# Side-chain swaps in a minibinder against a cupin

The target is a cupin from Halobacteria.

Target sequence: MADSTEVDELVVTELSDTNSTAVEAGRTESVDLSDVSVTRATKEPEWGTDGDRGGAEPDYCQNAHDIYVVSGTLGLELDDGTRTEITAGCAATIPPGHSGWTVGDERLVYLEFDPSE

Starting minibinder: SEEAKEIFRRVMAKGRKEFKNAQAWQLFKMINDYMSARRIFKIIREFSEEEMEEEIRREFYKYVLEPEKPEDVLERIIEIFKEVREEVRQ

Predicted starting complex, target first:
Amino acid sequence: MADSTEVDELVVTELSDTNSTAVEAGRTESVDLSDVSVTRATKEPEWGTDGDRGGAEPDYCQNAHDIYVVSGTLGLELDDGTRTEITAGCAATIPPGHSGWTVGDERLVYLEFDPSE
Amino acid sequence: SEEAKEIFRRVMAKGRKEFKNAQAWQLFKMINDYMSARRIFKIIREFSEEEMEEEIRREFYKYVLEPEKPEDVLERIIEIFKEVREEVRQ
């Protein structure tokens, strides 16, 4: 085991409208657990940057992300030019220097995990 | 540039300490995801304080569709940027 847990309580919380924020082309819902927070991001097909359409120089996100794709497909471009797609059922660590978009006509839903401080 | 990455890291570090609530943290992180390190560097280094506040408000309302509810988060974001701006001018 890589980690010893100090947690001795069950924590159950629901991702719902009370933790929800409407954002451009989607919504985010965020809750706190004991040692992590969980965000569910729902992104409509139009979500993304111009870089996903023609190789323009997009502004790359400089944060890392740990995600799990629940449904749909996440398109991803790294700043070295690498392009890939992350499909439902996949977990991923996305390094700094990336740009993302919703692939196709299916709404993208993914979870993002952040360590709590 | 390397300075831009350092400034970005400083902004993120202050937000990590400031925003303990998952929802507030996510809003802060999201805005900084979309603004990028290059743009953040520009607004901190090249803008007046007033221009910086206006730019941050513009970016926030561009992505957050119910701005009245998250207004407290926005003002706290602006204060973080003011702090970093003051620190890098020393």
């Amino acid at each position: 085991m890589a980690d010893s847990t100090e947690v001795d309580e069950l924590v159950v919380t629901e991702l719902s409208d009370t933790n929800s924020t409407a954002v451009e082309a989607g919504r985010t819902e965020s809750v706190d657990l004991s040692d992590v927070s969980v965000t569910r991001a729902t992104k409509e097909p139009e979500w993304g940057t111009d870089g996903d359409r023609g190789g323009a120089e997009p502004d790359y996100c400089q944060n890392a992300h740990d995600i799990y794709v629940v449904s749909g497909t996440l398109g991803l471009e790294l700043d070295d030019g690498t392009r890939t797609e992350i499909t439902a059922g996949c977990a991923a660590t996305i390094p700094p220097g990336h740009s993302g978009w919703t692939v196709g006509d299916e709404r993208l839903v993914y979870l993002e995990f952040d360590p709590s401080e | 540039s390397e300075e831009a990455k350092e400034i970005f890291r400083r902004v993120m570090a202050k937000g990590r300490k400031e925003f303990k609530n998952a929802q507030a943290w996510q809003l802060f992180k999201m805005i900084n995801d979309y603004m990028s390190a290059r743009r953040i560097f520009k607004i901190i280094r090249e803008f007046s304080e007033e221009e910086m506040e206006e730019e941050i408000r513009r970016e926030f309302y561009k992505y957050v569709l119910e701005p009245e509810k998250p207004e407290d988060v926005l003002e706290r974001i602006i204060e973080i940027f003011k702090e970093v701006r003051e620190e890098v001018r020393q």

All structures and binding effects here are computed, and confirming them would take experiments.

## Step 1: F8L+Y34S

Problem: Binder Phe8, in helix 1, rests against target Gln62 and Asn63, while binder Tyr34, in helix 2, hydrogen-bonds to target Lys43 and Trp47. With the starting design as the reference, what does F8L+Y34S do?

Solution: The pair is predicted to weaken binding and is dropped. The binder cannot be placed reliably, so its new contacts are unknown. Losing two aromatic rings may leave too little contact surface, but neither swap can be singled out.

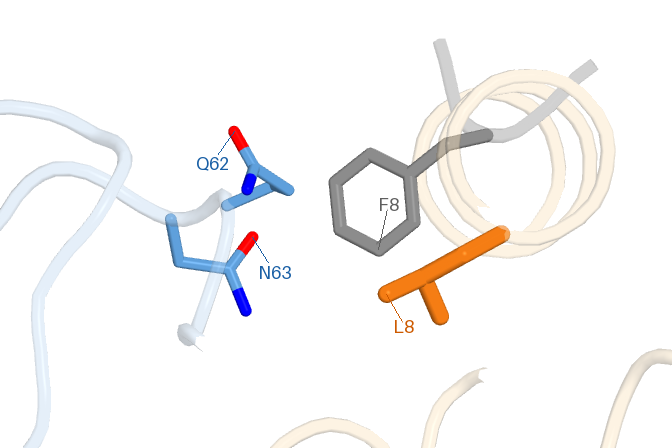
F8L beside target Gln62 and Asn63, with the old side chain gray, the new one orange and target residues blue. Here and below, any dashes link polar atoms that lie close in one sampled model; the text counts only contacts that most of the models share.

## Step 2: N21D+A22R

Problem: Binder Asn21, in a loop, grazes target Asp32. Binder Ala22, in helix 2, nestles against target Ser30, Val31 and Asp32, hydrogen-bonding to the last through its backbone. How does N21D+A22R fare?

Solution: It is predicted to be severely damaging, and the reference stands. No dependable binding geometry emerges. Arginine may be too bulky for the alanine's place, and the new aspartate could repel target Asp32.

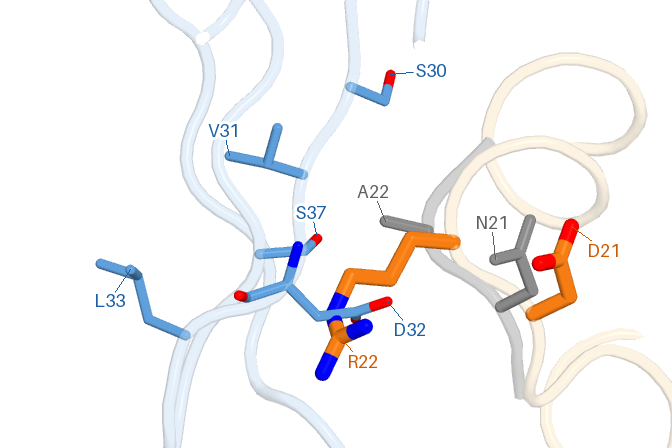
N21D+A22R laid onto the reference pose, near target Ser30, Val31, Asp32 and Ser37.

## Step 3: F8H+R38Y

Problem: Binder Phe8 touches target Gln62 and Asn63, and binder Arg38, in helix 3, forms a salt bridge with target Asp59. What follows from F8H+R38Y?

Solution: The swaps are predicted to be tolerated, without displacing the reference. Binder His8 hydrogen-bonds to target Asn63, while the tyrosine finds no lasting partner. New contacts, including a salt bridge from binder Glu66 to target Arg27, may offset the lost one.

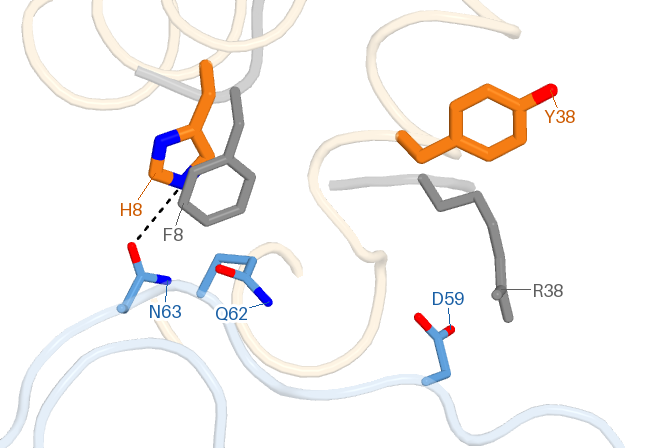
F8H+R38Y with target Asp59, Gln62 and Asn63.

## Step 4: P70Y

Problem: Binder Pro70, in helix 5, makes no consistent contact with the target. Does P70Y matter?

Solution: This swap is predicted to strengthen binding, and the variant becomes the reference. The tyrosine lies against target Thr21 and hydrogen-bonds both to it and to the backbone of target Ser20. A few contacts fade elsewhere, but the long, hydroxyl-tipped side chain probably compensates by reaching a strand that proline cannot.

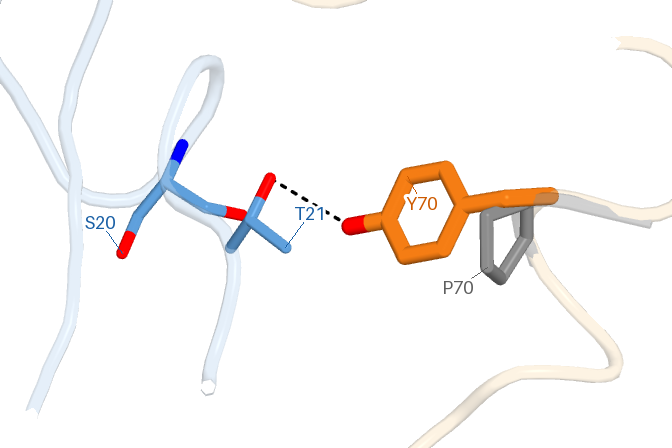
P70Y beside target Ser20 and Thr21.

## Step 5: A22G+D33P

Problem: Binder Ala22 fits against target Ser30 through Asp32. Further along helix 2, binder Asp33 touches target Cys61 and hydrogen-bonds to target Asn63. What should A22G+D33P do?

Solution: It is predicted to weaken binding greatly and is discarded. Glycine keeps only the backbone hydrogen bond to target Asp32, and proline only the contact with target Cys61. Both residues also tend to destabilize helices, so either could be responsible.

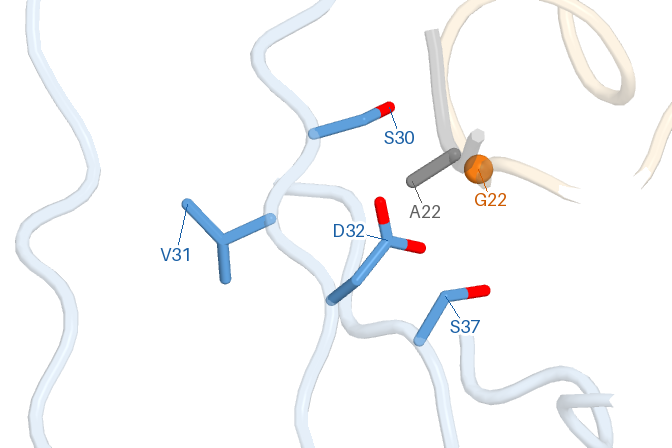
A22G with target Ser30, Val31, Asp32 and Ser37.

## Step 6: Q23F

Problem: In the reference, binder Gln23 of helix 2 hydrogen-bonds to target Thr21. What is the effect of Q23F?

Solution: Phenylalanine is predicted to be highly damaging, so glutamine stays. The variant's position on the target is too uncertain to read contacts from. Plausibly, a rigid ring with no hydrogen-bonding group suits this polar patch poorly.

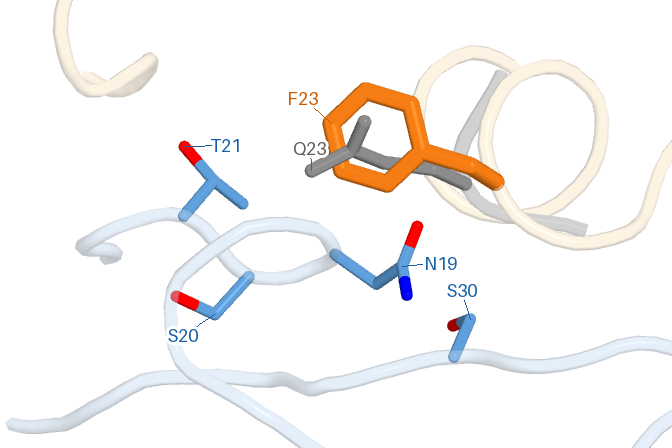
Q23F near target Asn19, Ser20, Thr21 and Ser30.

## Step 7: N21E+D33E

Problem: Binder Asn21 lightly brushes target Asp32, and binder Asp33 meets target Cys61 and Asn63. How does N21E+D33E compare with the reference?

Solution: Binding is predicted to stay about the same, and the pair is not kept. Binder Glu21 remains peripheral. Binder Glu33 retains the old contacts and adds hydrogen bonds to target His65 and His98, while binder Met12 leaves target Asn63. Extra hydrogen bonds need not bring a net gain.

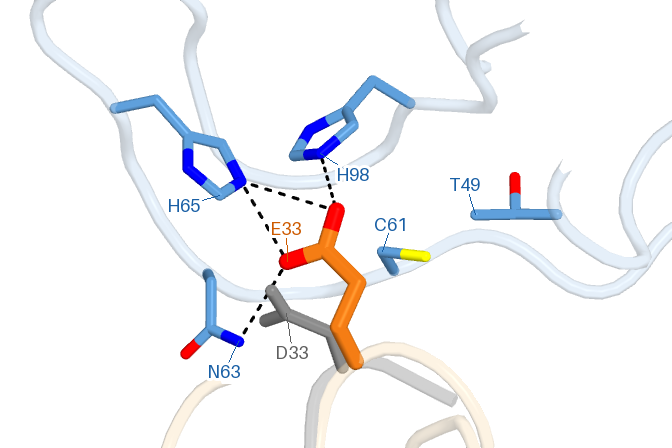
D33E among target Cys61, Asn63, His65 and His98.

## Step 8: K29F

Problem: Binder Lys29, in helix 2, forms salt bridges with target Glu112 and Asp114, touches target Asn63 and hydrogen-bonds to the backbone of target Ala64. What happens with K29F?

Solution: The swap is predicted to weaken binding sharply and is rejected. The ring settles against target Asn63 and His65, but the salt bridges vanish. This acidic patch appears to need a positive partner more than an aromatic surface.

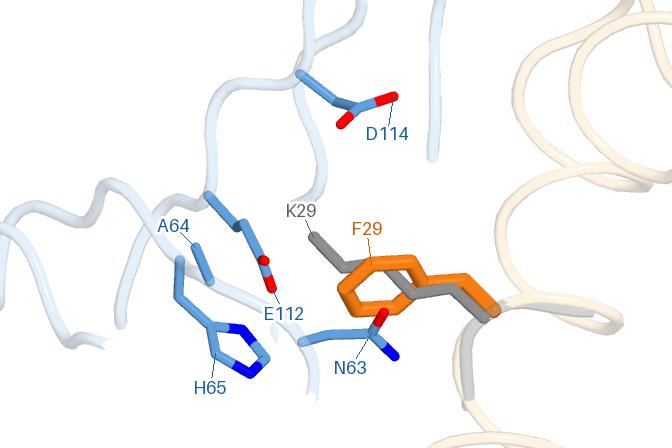
K29F with target Asn63, His65, Glu112 and Asp114.

## Step 9: M35I+S36G

Problem: Binder Met35 ends helix 2 without a regular target partner. In the following loop, binder Ser36 touches and hydrogen-bonds to target Asp59. What does M35I+S36G bring?

Solution: Together the swaps are predicted to be advantageous, and both join P70Y in the reference. Each new residue only skims target Asp59. Elsewhere, binder Gln23 gains contacts with target Asn19 and Ser20, and binder Met30 shifts from target Val23 to Thr28. Glycine may ease the turn between helices, though its share cannot be separated from isoleucine's.

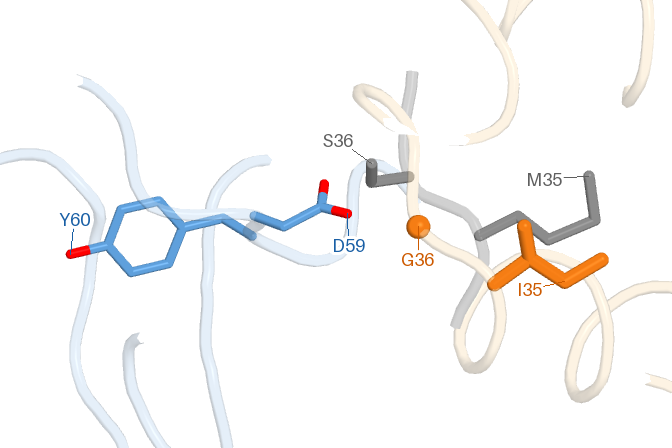
M35I+S36G beside target Asp59 and Tyr60.

## Step 10: V64S

Problem: Binder Val64, in a loop, makes only glancing contact with target Ala22 and Val23. Does V64S make a difference?

Solution: Serine is predicted to weaken binding, so valine remains. The serine still grazes target Ala22, but binder Tyr63 no longer rests on target Glu24, and binder Gln23 trades hydrogen bonds with target Ser20 and Thr21 for the backbone of target Asn19. Branched valine may help hold the loop extended alongside the target.

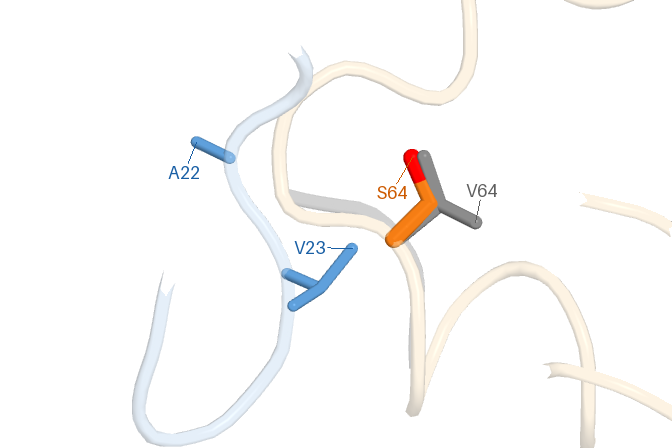
V64S near target Ala22 and Val23.

## Step 11: A22E

Problem: The methyl group of binder Ala22 sits against the target strand from Ser30 to Asp32. How does A22E fare there?

Solution: It is predicted to be very damaging and is set aside. Glutamate hydrogen-bonds to target Ser37 but lies close to target Asp32 and Asp114. Charge repulsion probably adds to the difficulty of fitting a longer side chain.

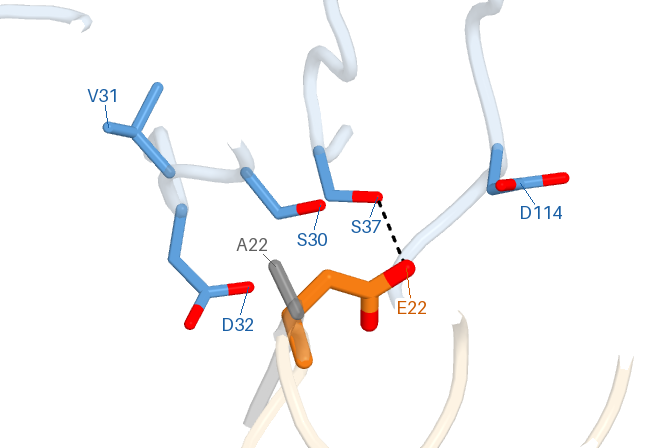
A22E among target Ser30, Asp32, Ser37 and Asp114.

## Step 12: F8V

Problem: The ring of binder Phe8 lies on target Gln62 and Asn63. What does F8V do?

Solution: Valine is predicted to weaken binding and is not adopted. It scarcely reaches target Gln62 and loses target Asn63. Since histidine is tolerated within the pair of step 3, a flat ring with enough reach may be what these amide side chains favor.

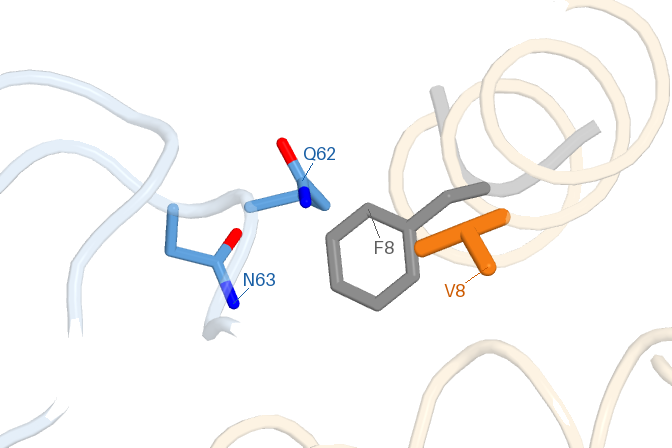
F8V beside target Gln62 and Asn63.

## Step 13: D33E

Problem: Binder Asp33 now leans on target Cys61 and Asn63, hydrogen-bonding to the latter. What comes of D33E alone?

Solution: It is predicted to strengthen binding and enters the reference. Glutamate keeps the contact with target Cys61 and the hydrogen bond to target Asn63, while binder Gln26 gains a hydrogen bond to target Thr39. The extra length may let helix 2 seat better in this setting. Step 7 includes N21E and lacks M35I+S36G, and either difference could explain its neutral result.

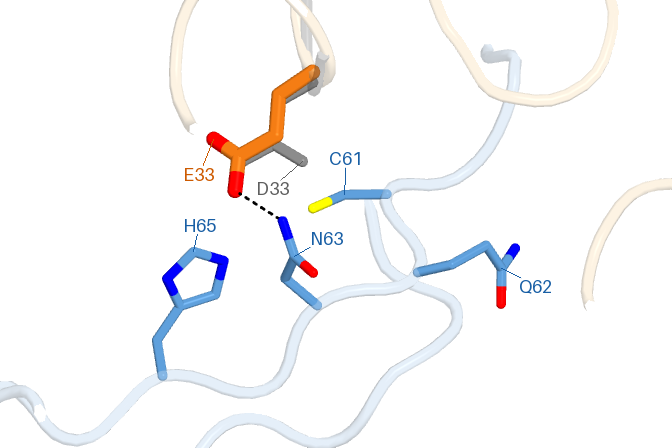
D33E with target Cys61, Gln62, Asn63 and His65.

## Step 14: K62R

Problem: Binder Lys62, in helix 4, has no persistent target contact. What is expected of K62R?

Solution: Arginine is predicted to be tolerated, with no clear gain, so the reference keeps lysine. The new side chain also stays free of the target, and preserving the charge there probably changes little.

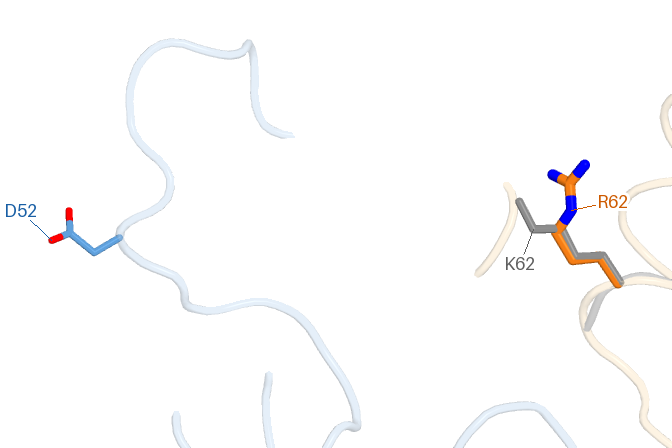
K62R shown with target Asp52.

## Step 15: K29Y+Y70L

Problem: Binder Lys29 pairs with target Glu112 and Asp114, while binder Tyr70 engages target Ser20 and Thr21. How does K29Y+Y70L turn out?

Solution: The combination is predicted to weaken binding substantially and is dropped. Binder Tyr29 hydrogen-bonds to target His65 but forms no salt bridge. Binder Leu70 cannot hydrogen-bond to target Ser20 and hardly meets target Thr21. Steps 4 and 8 suggest that both losses may contribute.

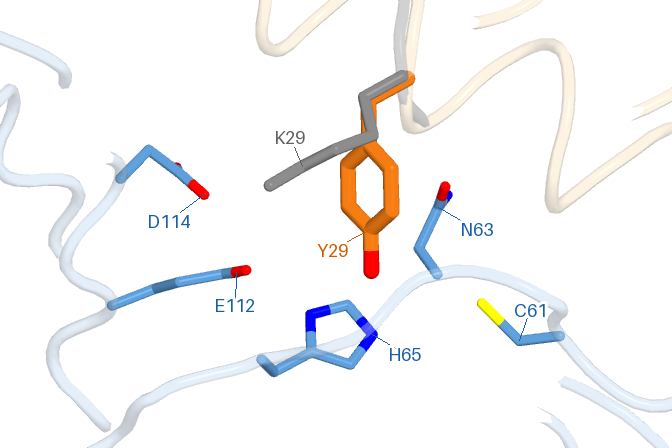
K29Y among target Asn63, His65, Glu112 and Asp114.

## Step 16: R16H+K29A

Problem: Binder Arg16, in helix 1, hydrogen-bonds to the backbone of target Pro115 and lies along target Glu117. Binder Lys29 bridges target Glu112 and Asp114. What does R16H+K29A do?

Solution: These swaps are predicted to be strongly damaging, leaving the reference in place. Histidine keeps only the contact with target Glu117, and alanine just brushes target Asn63. Removing positive charge beside this acidic stretch is a likely cause, though each swap's share is unknown.

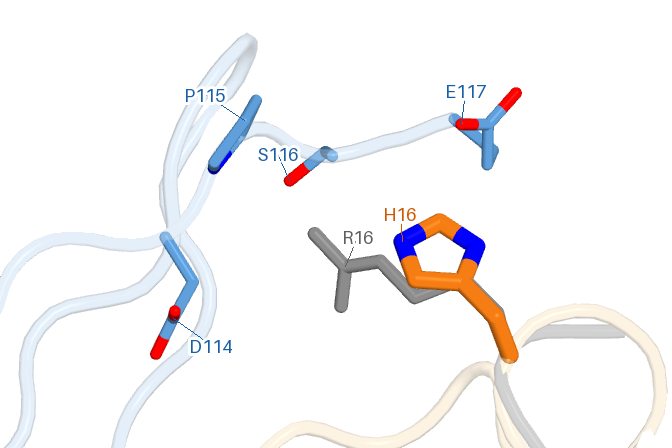
R16H near target Asp114, Pro115, Ser116 and Glu117.

## Step 17: M30V

Problem: Binder Met30 extends from helix 2 to target Thr28. How does M30V, another hydrophobic residue in its place, compare?

Solution: Valine is predicted to weaken binding greatly, so methionine stays. The new side chain has no stable hold on the target. Binder Tyr34 also loses its hydrogen bond to target Glu24, and binder Tyr63 its contact with target Val23. Valine is probably too short, and its branching is less suited to a helix.

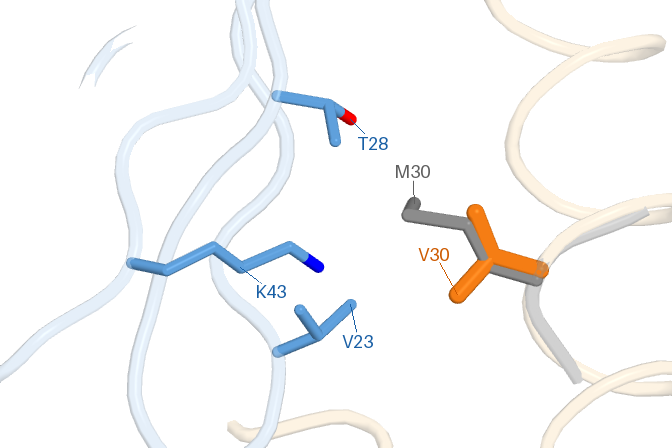
M30V with target Val23, Thr28 and Lys43.

## Step 18: A22L

Problem: Binder Ala22 lies against target Ser30, Val31 and Asp32. What happens when A22L adds size without charge?

Solution: Leucine is predicted to be severely damaging and is not kept. It touches the same residues plus target Ser37, but the backbone hydrogen bond to target Asp32 disappears, and binder Gln26 parts from target Thr39. The extra bulk seems to wedge helix 2 away.

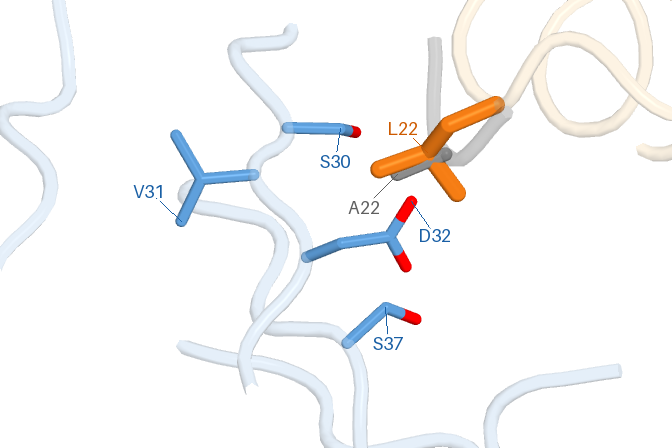
A22L among target Ser30, Val31, Asp32 and Ser37.

## The best design and what the target wants

The best design is the reference from step 13, carrying D33E+M35I+S36G+P70Y. It is predicted to bind far better than the starting minibinder.

Final sequence: SEEAKEIFRRVMAKGRKEFKNAQAWQLFKMINEYIGARRIFKIIREFSEEEMEEEIRREFYKYVLEPEKYEDVLERIIEIFKEVREEVRQ

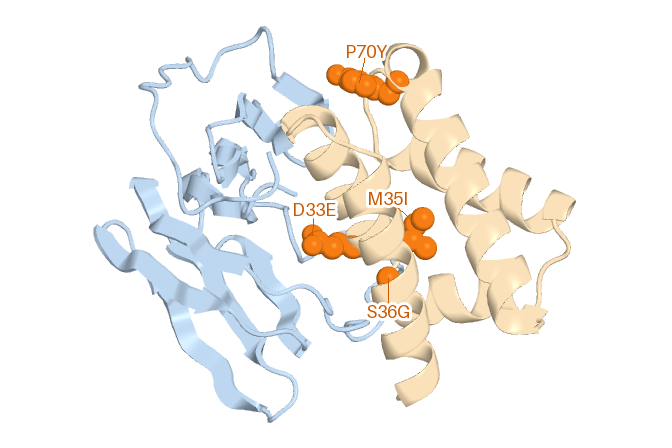
The final complex, with the target pale blue, the binder pale orange and the side chains that differ from the start as orange spheres.

The predictions favor an interface centered on binder helix 2. It needs small Ala22 against the target strand at Ser30 to Asp32, polar Gln23 by target Thr21, positive Lys29 at target Glu112 and Asp114, and long Met30 reaching target Thr28. In the final setting, binder Glu33 is preferred to aspartate at target Cys61 and Asn63.

Around that helix, they favor a ring at binder position 8, tyrosine at 70, valine over serine at 64, and isoleucine with glycine at 35 and 36. Binder Arg16, Tyr63 and Leu65 also hydrogen-bond to the target backbone, though no swap isolates their contributions.

The changes to avoid, by these predictions, are bulk or negative charge at binder position 22, phenylalanine at 23, loss of positive charge at 29, and short branched side chains at 8 or 30.